Our target was an Arm DNA-binding domain from a Pseudomonadota protein. The site was a face of its beta sheet and the surrounding loops, where aromatic and aliphatic side chains lay among many positive charges.

The target's sequence: MRLTDIAVKNAKPSEKPTKISDGKGLYLLVHPNGSKYWQAAYRFDGKQKVYSIGTYPAVSLAEARTSLLEMKSLLASGIDPLQQKRL

Our starting point, a 92-residue minibinder: SKEREEIDRMILEHLKLMGGYFPGLEYDEKKNSIVPKNKFAREFKNRFRRRVLKRLKGIKSTRKKYIIIFNIWNETFREVEKEIEEDRRRRQ

Predicted complex (target, then binder):
């Protein structure tokens, strides 16, 4: 099930960090301190990895989805998105 | 102790969520552990763990523990990033 802008805005912190999926590996990480982070789970070279997109609300749901597509484009080209980001 | 074991489980949980942001920290699925692949990654992991163990001693609130871990992560990350940049400049 995909997130809505309202669901993202209204997501409440719990006692533990929680993930709320938007699909295709994208999720909103809601930290107990109230902070919200866009992350994307992916695999590269047989290893599970997590790509950091940014924080909500500076990065909107729409912008997070665009960033996910950019990340997947790098993967399709054989480039690890984390390696590109850390240069 | 049970307290140390719980803290180490929380450290691993945090490293699995955030460790990919630090170059040279890799998750080993077979060992269920975060393995540092270079000297700065090793220093970062060790410093982070030491600080968390010290700071969480006696803390009861689960929410407070997660917040403190996140704060220590950010502080340690910034410090070691500066050390990496300083080392890089010395080598030029």
């Amino acid at each position: 099930m995909r997130l809505t802008d309202i669901a993202v805005k209204n997501a409440k912190p719990s006692e533990k960090p929680t993930k709320i999926s938007d699909g295709k590996g994208l999720y909103l990480l809601v930290h107990p301190n109230g902070s919200k982070y866009w992350q994307a789970a992916y695999r590269f070279d047989g290893k599970q990895k997590v790509y950091s997109i940014g924080t909500y609300p500076a990065v909107s749901l729409a912008e997070a989805r665009t960033s996910l597509l950019e990340m997947k484009s790098l993967l399709a080209s054989g480039i690890d998105p984390l390696q590109q980001k850390r240069l | 102790s049970k307290e140390r074991e719980e803290i180490d489980r929380m450290i691993l949980e945090h490293l699995k969520l955030m460790g990919g942001y630090f170059p040279g920290l890799e998750y080993d699925e077979k060992k269920n552990s975060i393995v540092p692949k270079n000297k700065f990654a090793r220093e970062f992991k060790n410093r982070f763990r030491r600080r968390v163990l010290k700071r969480l001693k006696g803390i009861k609130s689960t929410r407070k523990k997660y917040i403190i871990i996140f704060n220590i992560w950010n502080e340690t990350f910034r410090e070691v990033e500066k050390e990496i940049e300083e080392d890089r400049r010395r080598r030029q």

The binder's first and third helices rested on this site, and its Glu26 and Glu29 formed salt bridges with the target's Lys47 and Arg43. Each round mutated the best binder so far, the baseline. Every structure, and every gain, loss or tie, was computed rather than measured.

## Round 1

So, E26D/Y66I versus the baseline: the variant was predicted to bind more weakly. In the binder's third helix, Tyr66 had rested against the target's Lys16, Pro17 and Pro32, with a backbone hydrogen bond to His31. Isoleucine lacked its broad ring, and the shorter Asp26 may have struggled to reach the target's Lys47. The variant could not be placed reliably, so these reasons remained inferences.

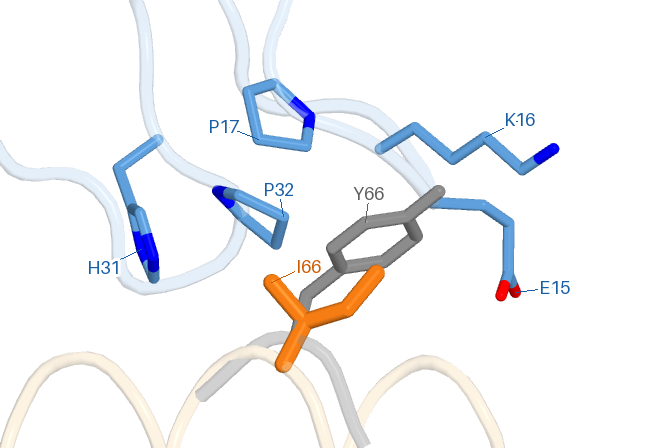
Y66I beside the target's Lys16, Pro17, His31 and Pro32, with the old side chain gray, the new one orange and target residues blue. Only one of the repeated predictions is pictured each time, with dashes for its possible hydrogen bonds; a bond that most other predictions lack is treated as absent in the text.

## Round 2

As for R63H/Y66F, it was modelled to bind more loosely, and its position was uncertain. The binder's Arg63 had hydrogen-bonded to the backbone of the target's Pro32, a long reach for histidine. Phenylalanine kept the neighbouring ring but dropped its hydroxyl. Either change could have been responsible.

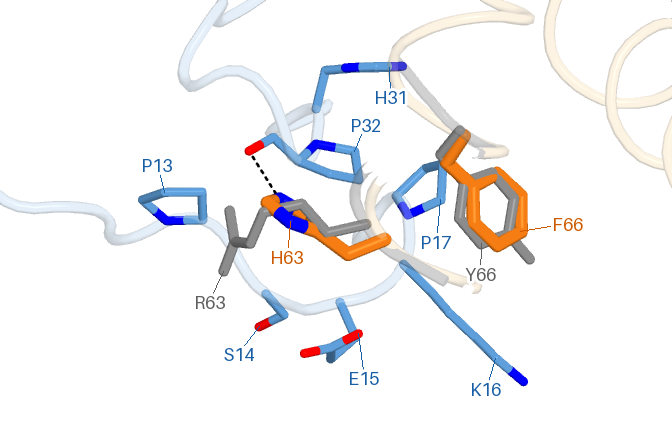
R63H/Y66F with the target's stretch from Pro13 to Pro17, plus His31 and Pro32.

## Round 3

The predicted effect of Y66L/F70L on binding was a large reduction. The binder's Phe70, one turn beyond Tyr66, had lain against the target's His31 and Tyr37. No dependable complex emerged. Leucine was still hydrophobic, so perhaps this surface needed the breadth of aromatic rings.

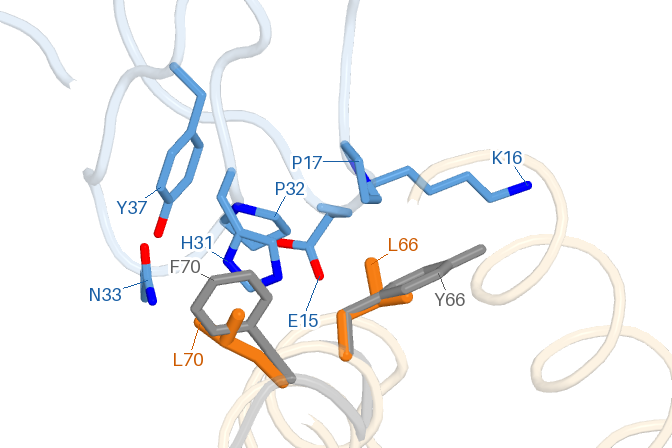
Y66L/F70L laid onto the earlier pose, near the target's Pro17, His31, Pro32 and Tyr37.

## Round 4

With L17N/F70R, the modelled complex seemed far more loosely bound, and its arrangement was unclear. Leu17, in the binder's first helix, had covered the target's Pro17 and Leu29. Polar asparagine probably suited that greasy patch poorly, while arginine replaced the binder's Phe70 ring with a charge.

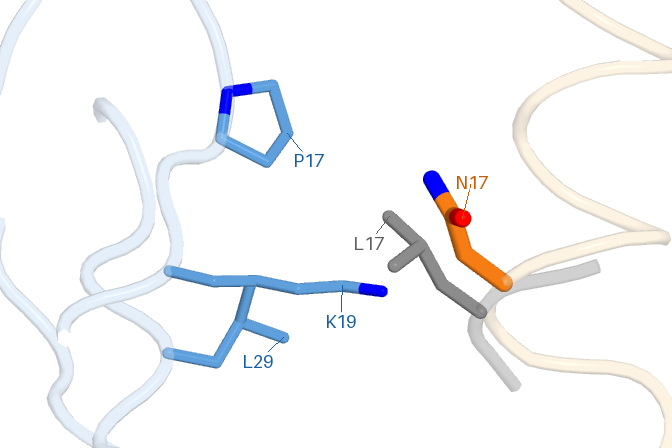
L17N laid onto the earlier pose, beside the target's Pro17, Lys19 and Leu29.

## Round 5

The G20D/I67S variant looked like a much worse binder in the prediction, with no trustworthy placement. The binder's Gly20 had only grazed the target's Leu82, whereas its Ile67 had nestled against the target's Pro32 and Asn33. Serine may have been too small and polar to cover that loop.

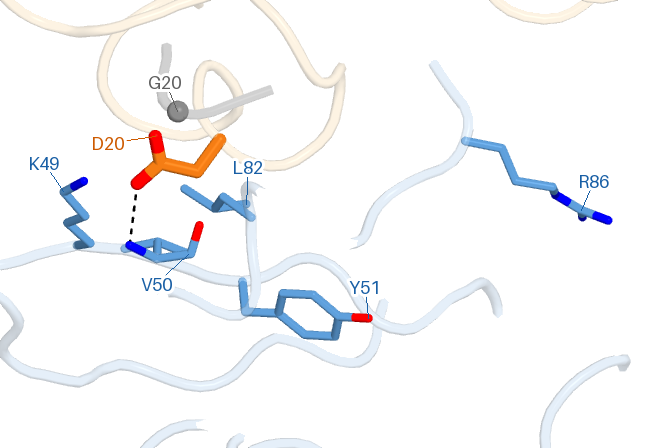
G20D near the target's Val50, Leu82 and Arg86.

## Round 6

Set against the baseline, G20D/E26Y/Y66H was predicted to bind far more weakly. The binder lost the charge that paired with the target's Lys47, and received a smaller, more polar ring beside the target's prolines. Without a settled structure, I couldn't divide the blame among the three mutations.

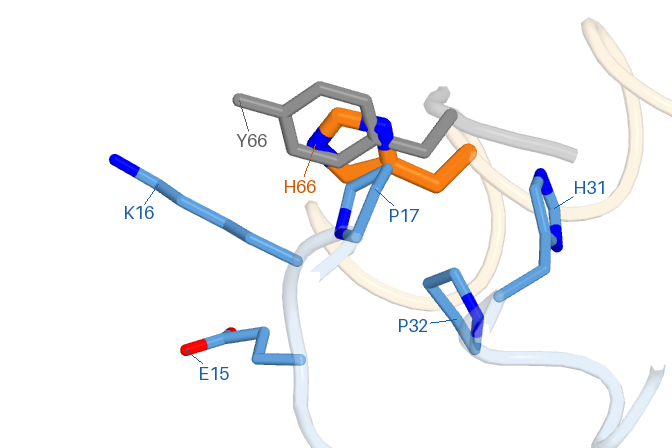
Y66H among the target's Lys16, Pro17, His31 and Pro32.

## Round 7

Y21N/Y66K was expected to hold the target much more loosely, and found no convincing fit. Tyr21, in the binder's first helix, had leaned on the target's Ser52. The binder's new Lys66 gave up a ring and brought positive charge near the target's Lys16, which plausibly hurt.

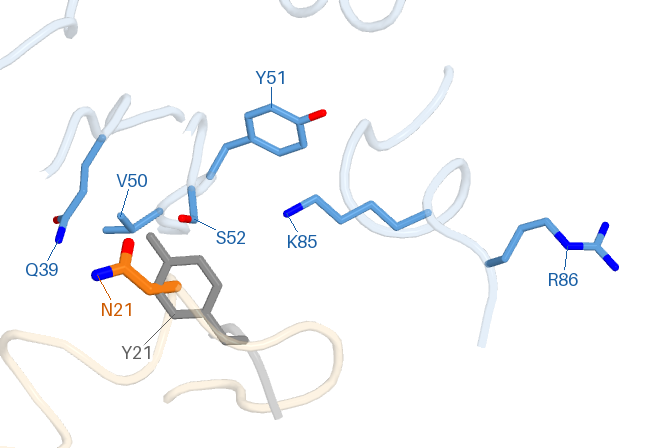
Y21N with the target's Gln39, Val50 and Ser52.

## Round 8

For E29V/Y66D, the computed effect was a steep drop in binding. Valine in the binder's loop could not keep the salt bridge to the target's Arg43, and aspartate offered little surface to the target's prolines. Where this variant sat was unresolved.

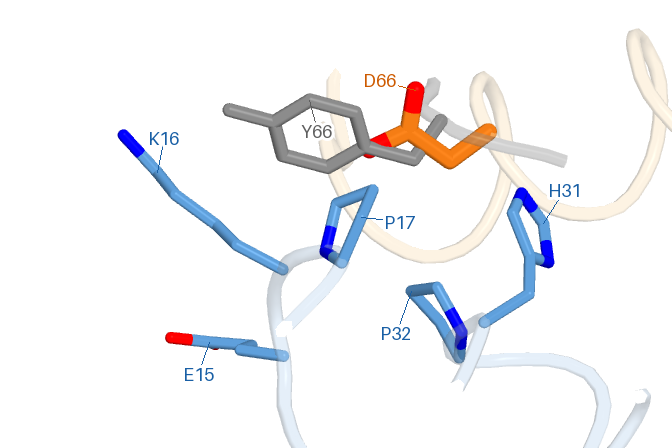
Y66D facing the target's Lys16, Pro17 and Pro32.

## Round 9

With L17K/P23E, the complex seemed much less tightly bound in the model, and no clear arrangement appeared. The binder's Pro23 had touched the target's Arg86, which glutamate might have attracted. But lysine put a charge on the target's Pro17 and Leu29 patch, and losing proline may have loosened the binder's loop.

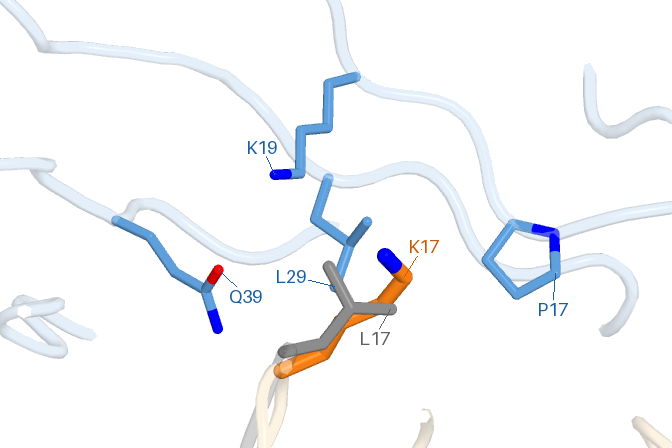
L17K beside the target's Pro17, Lys19 and Leu29.

## Round 10

E29W/R63D came out as a far worse predicted binder, again without a credible placement. Tryptophan could not pair charges with the target's Arg43, and aspartate could not donate arginine's hydrogen bond to the target's Pro32 backbone.

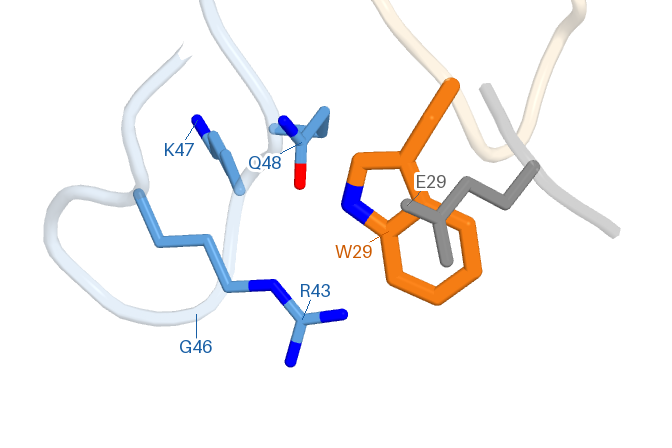
E29W near the target's Arg43, Lys47 and Gln48.

## Round 11

So, Y66D/F70D versus the baseline: much weaker predicted binding, and an ill-defined complex. Both binder rings became small acids. Burying those against the target's prolines, His31 and Tyr37 would presumably have been costly, however positive the wider site.

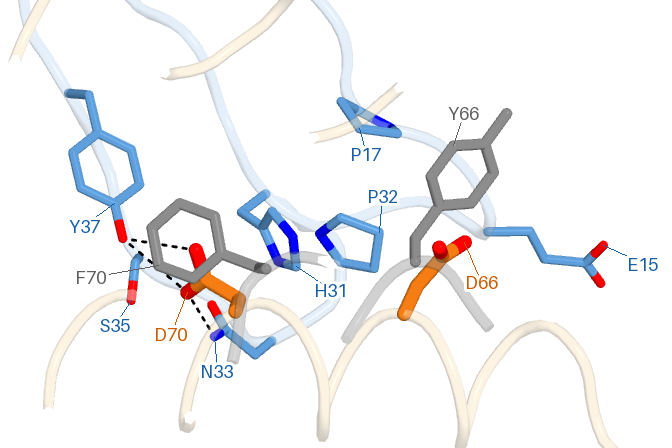
Y66D/F70D opposite the target's Pro17, His31, Pro32 and Tyr37.

## Round 12

K37E/N74H was predicted to bind the target more tightly. Neither binder position had held a steady contact. Now the binder's Glu37, in a loop, brushed the target's Lys47, and its His74, in the third helix, brushed the target's Tyr37, while its Pro23 left the target's Arg86. Such faint contacts explained little, though reversing a charge near lysine may have helped. Both mutations entered the baseline.

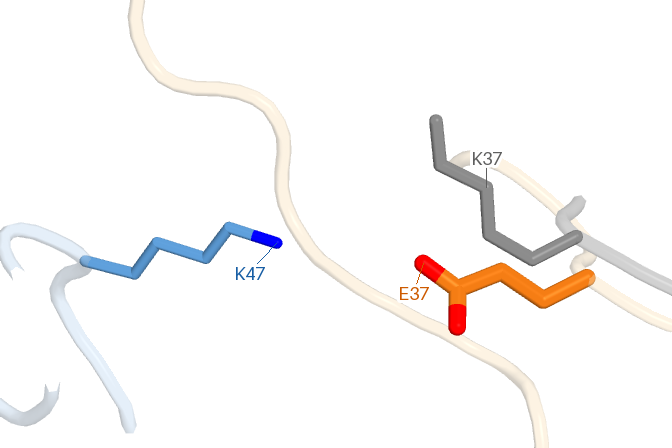
K37E with the target's Lys47.

## Round 13

The computed effect of G19R/Y66W/R78K was a large improvement. Where glycine had made no steady contact, the binder's Arg19 hydrogen-bonded to the backbone of the target's Gln48 and lay along Lys49 and Val50. The binder's Trp66 kept tyrosine's contacts with the target's Lys16 and Pro17, and recovered those with Pro32 and His31, which had lapsed in the baseline. Binder position 78 stayed clear of the target.

Elsewhere, the binder's Phe22 met the target's Leu87, and its Tyr21 traded a hydrogen bond to the target's Ser52 for contact with Tyr37. Longer reach and a broader ring probably helped, though neither was tested alone. All three mutations were kept.

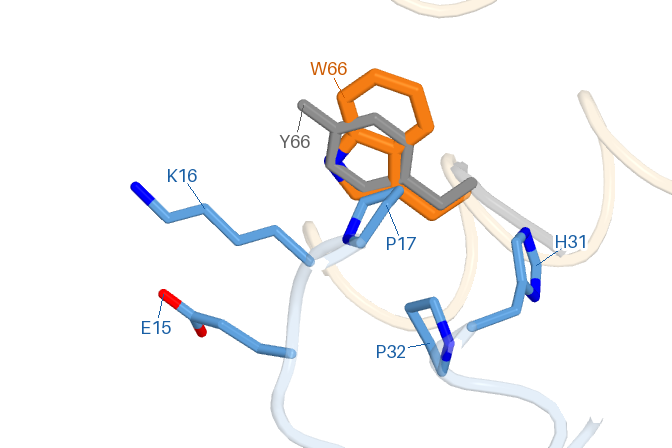
Y66W against the target's Lys16, Pro17, His31 and Pro32.

## Round 14

With G20D/T62S/R63K, the modelled complex seemed about as tightly bound as the baseline, which stayed. The binder's Asp20 added a salt bridge to the target's Lys85 and further hydrogen bonds at Ser52 and Arg86, and its Ser62 bonded to the target's Glu15 backbone. But its Lys63 lost the hydrogen bond to the target's Pro32, and its Phe22 and Pro23 left the target's Leu87. Gains and losses may have cancelled. G20D was tolerable here, so it had not necessarily caused the earlier drops.

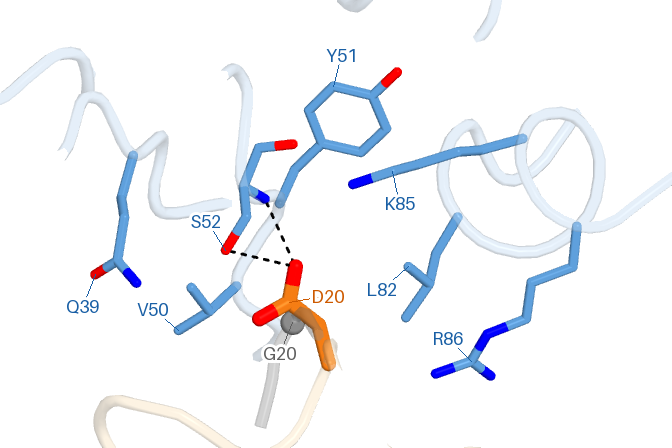
G20D among the target's Val50, Ser52, Lys85 and Arg86.

## Round 15

R19Q/H74N looked like a worse binder in the prediction. The binder's Gln19 still touched the target's Val50 but no longer reached Gln48 or Lys49, and its Trp66 lost the bond to the target's His31. Binder position 74 had no steady contact before or after, which suggested that losing arginine mattered more.

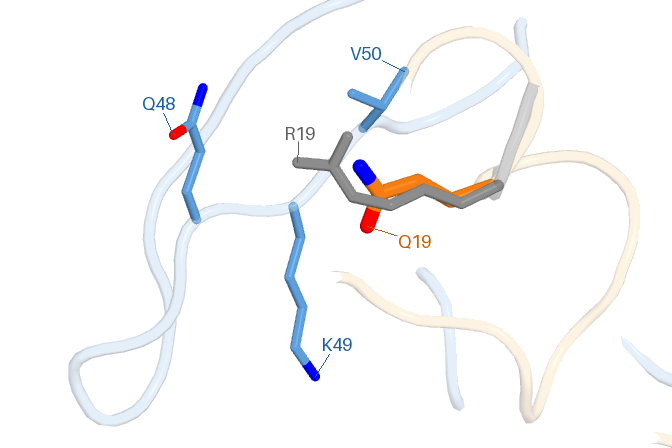
R19Q beside the target's Gln48, Lys49 and Val50.

## Round 16

Compared with the baseline, H14Y/Y21N was predicted to bind much more tightly. Where histidine had made no lasting contact, Tyr14 in the binder's first helix covered the target's Pro17 and His31 and hydrogen-bonded to the latter, while the binder's Trp66 lost its own bond there.

The binder's Asn21 gave up tyrosine's packing against the target's Tyr37 and Ser52 but hydrogen-bonded to that serine, and the binder's His74 now bonded to the target's Tyr37. Y21N had also appeared in round 7, so that drop may have owed more to Y66K. Both mutations were carried forward, sharing the credit.

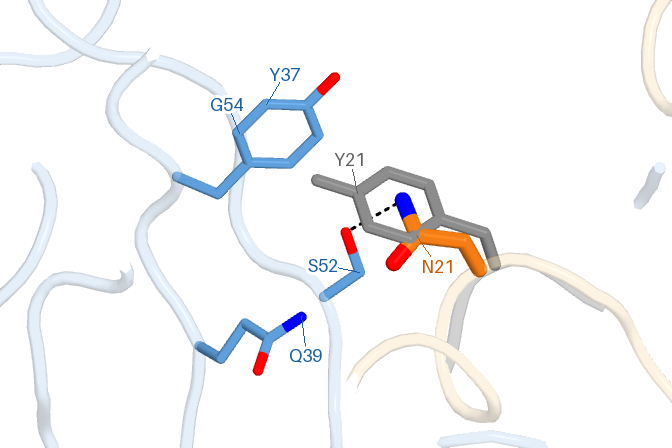
Y21N with the target's Tyr37, Gln39 and Ser52.

## Round 17

L17E/R19F/F22A was expected to bind far more loosely. The binder's Glu17 only skimmed the target's Leu29 and its neighbours, losing leucine's snug fit. Its Phe19 still lay along the target's Lys49 and Val50 but could not bond to Gln48, and its Ala22 hardly reached the target's Leu87. The binder's Tyr14 also lost its hydrogen bond, so the damage seemed widespread.

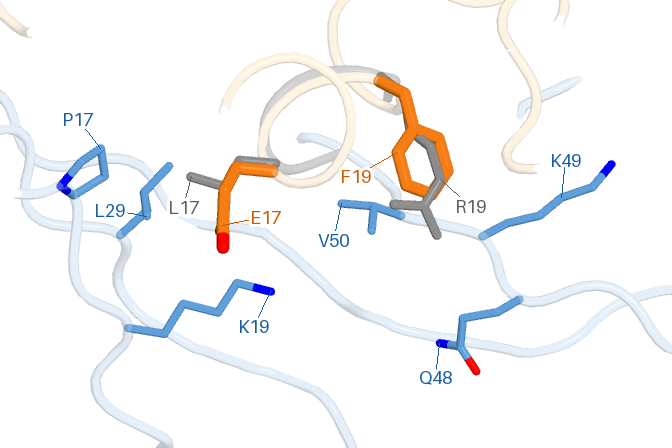
L17E/R19F near the target's Pro17, Leu29, Gln48 and Val50.

## Round 18

The predicted effect of L17W/T62Y was a large reduction. Yet the binder's Trp17 kept leucine's contacts, and its Tyr62 touched the target's Lys16 as well as Glu15. The binder's Arg19 and Ile67 did slip from the target's Lys49 and Pro32, respectively. Extra bulk may have strained the fit, but the contacts hardly explained so large a loss.

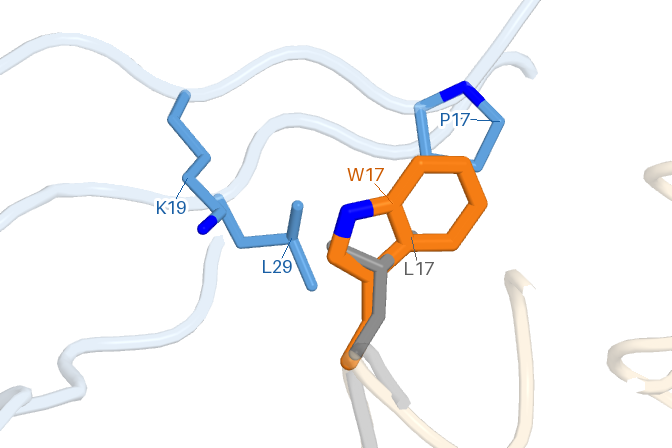
L17W against the target's Pro17, Lys19 and Leu29.

## Round 19

With R19N/N21D, the modelled complex seemed more loosely bound. The binder's short Asn19 only grazed the target's Val50, although its Asp21 hydrogen-bonded to the target's Tyr37 and, through the backbone, Ser52. Its Tyr14 lost the bond to the target's His31, and its Leu17 left the target's Leu29. Arginine's reach was probably missed again.

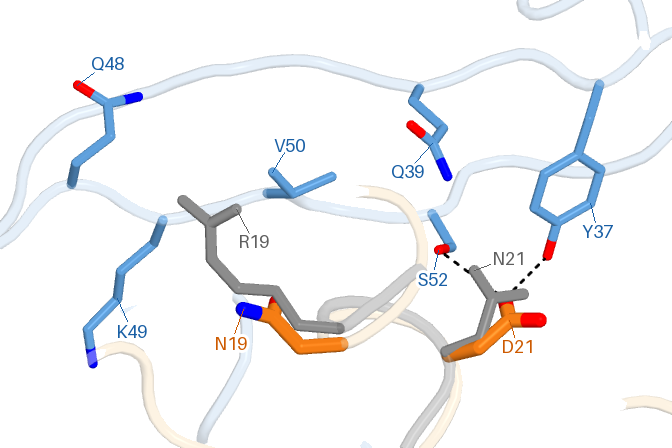
R19N/N21D with the target's Tyr37, Gln48, Val50 and Ser52.

## What this target wanted

The best design came from round 16 and carried H14Y/G19R/Y21N/K37E/Y66W/N74H/R78K. It had a confidently modelled interface and was predicted to bind far better than the start.

Its sequence: SKEREEIDRMILEYLKLMRGNFPGLEYDEKKNSIVPENKFAREFKNRFRRRVLKRLKGIKSTRKKWIIIFNIWHETFKEVEKEIEEDRRRRQ

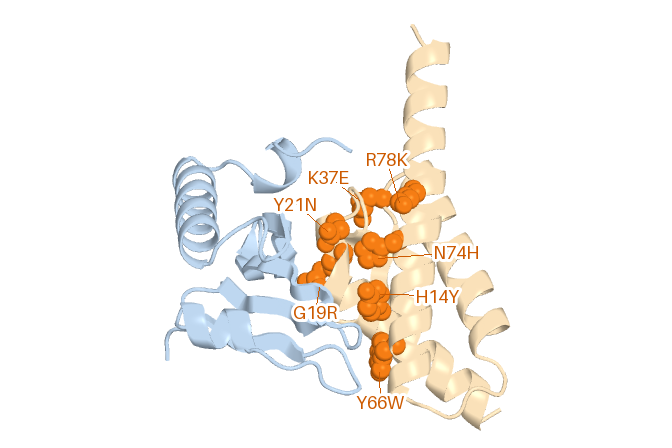
The final complex, with the target pale blue, the binder pale orange and side chains that differ from the start as orange spheres.

The predictions favored broad aromatics over the target's Pro17, His31, Pro32 and Tyr37, supplied by the binder's Tyr14, Trp66 and Phe70. They favored a medium-sized hydrophobe at binder position 17, against the target's Leu29, and nonpolar cover from the binder's Ile67 and Phe22 at the target's Pro32 and Leu87.

Around that core, they favored arginine at binder position 19, long enough to bond to the target's Gln48 backbone, and hydrogen-bonding side chains at binder positions 21, 63 and 74. The binder's Glu26 and Glu29 finished paired with the target's Lys49 and Arg43.

They disfavored shrinking the binder's rings at 66 and 70, putting polarity or bulk at 17, replacing Arg19, and removing those glutamates. Because mutations always came in groups, each preference was an inference, and extra contacts alone did not ensure better predicted binding.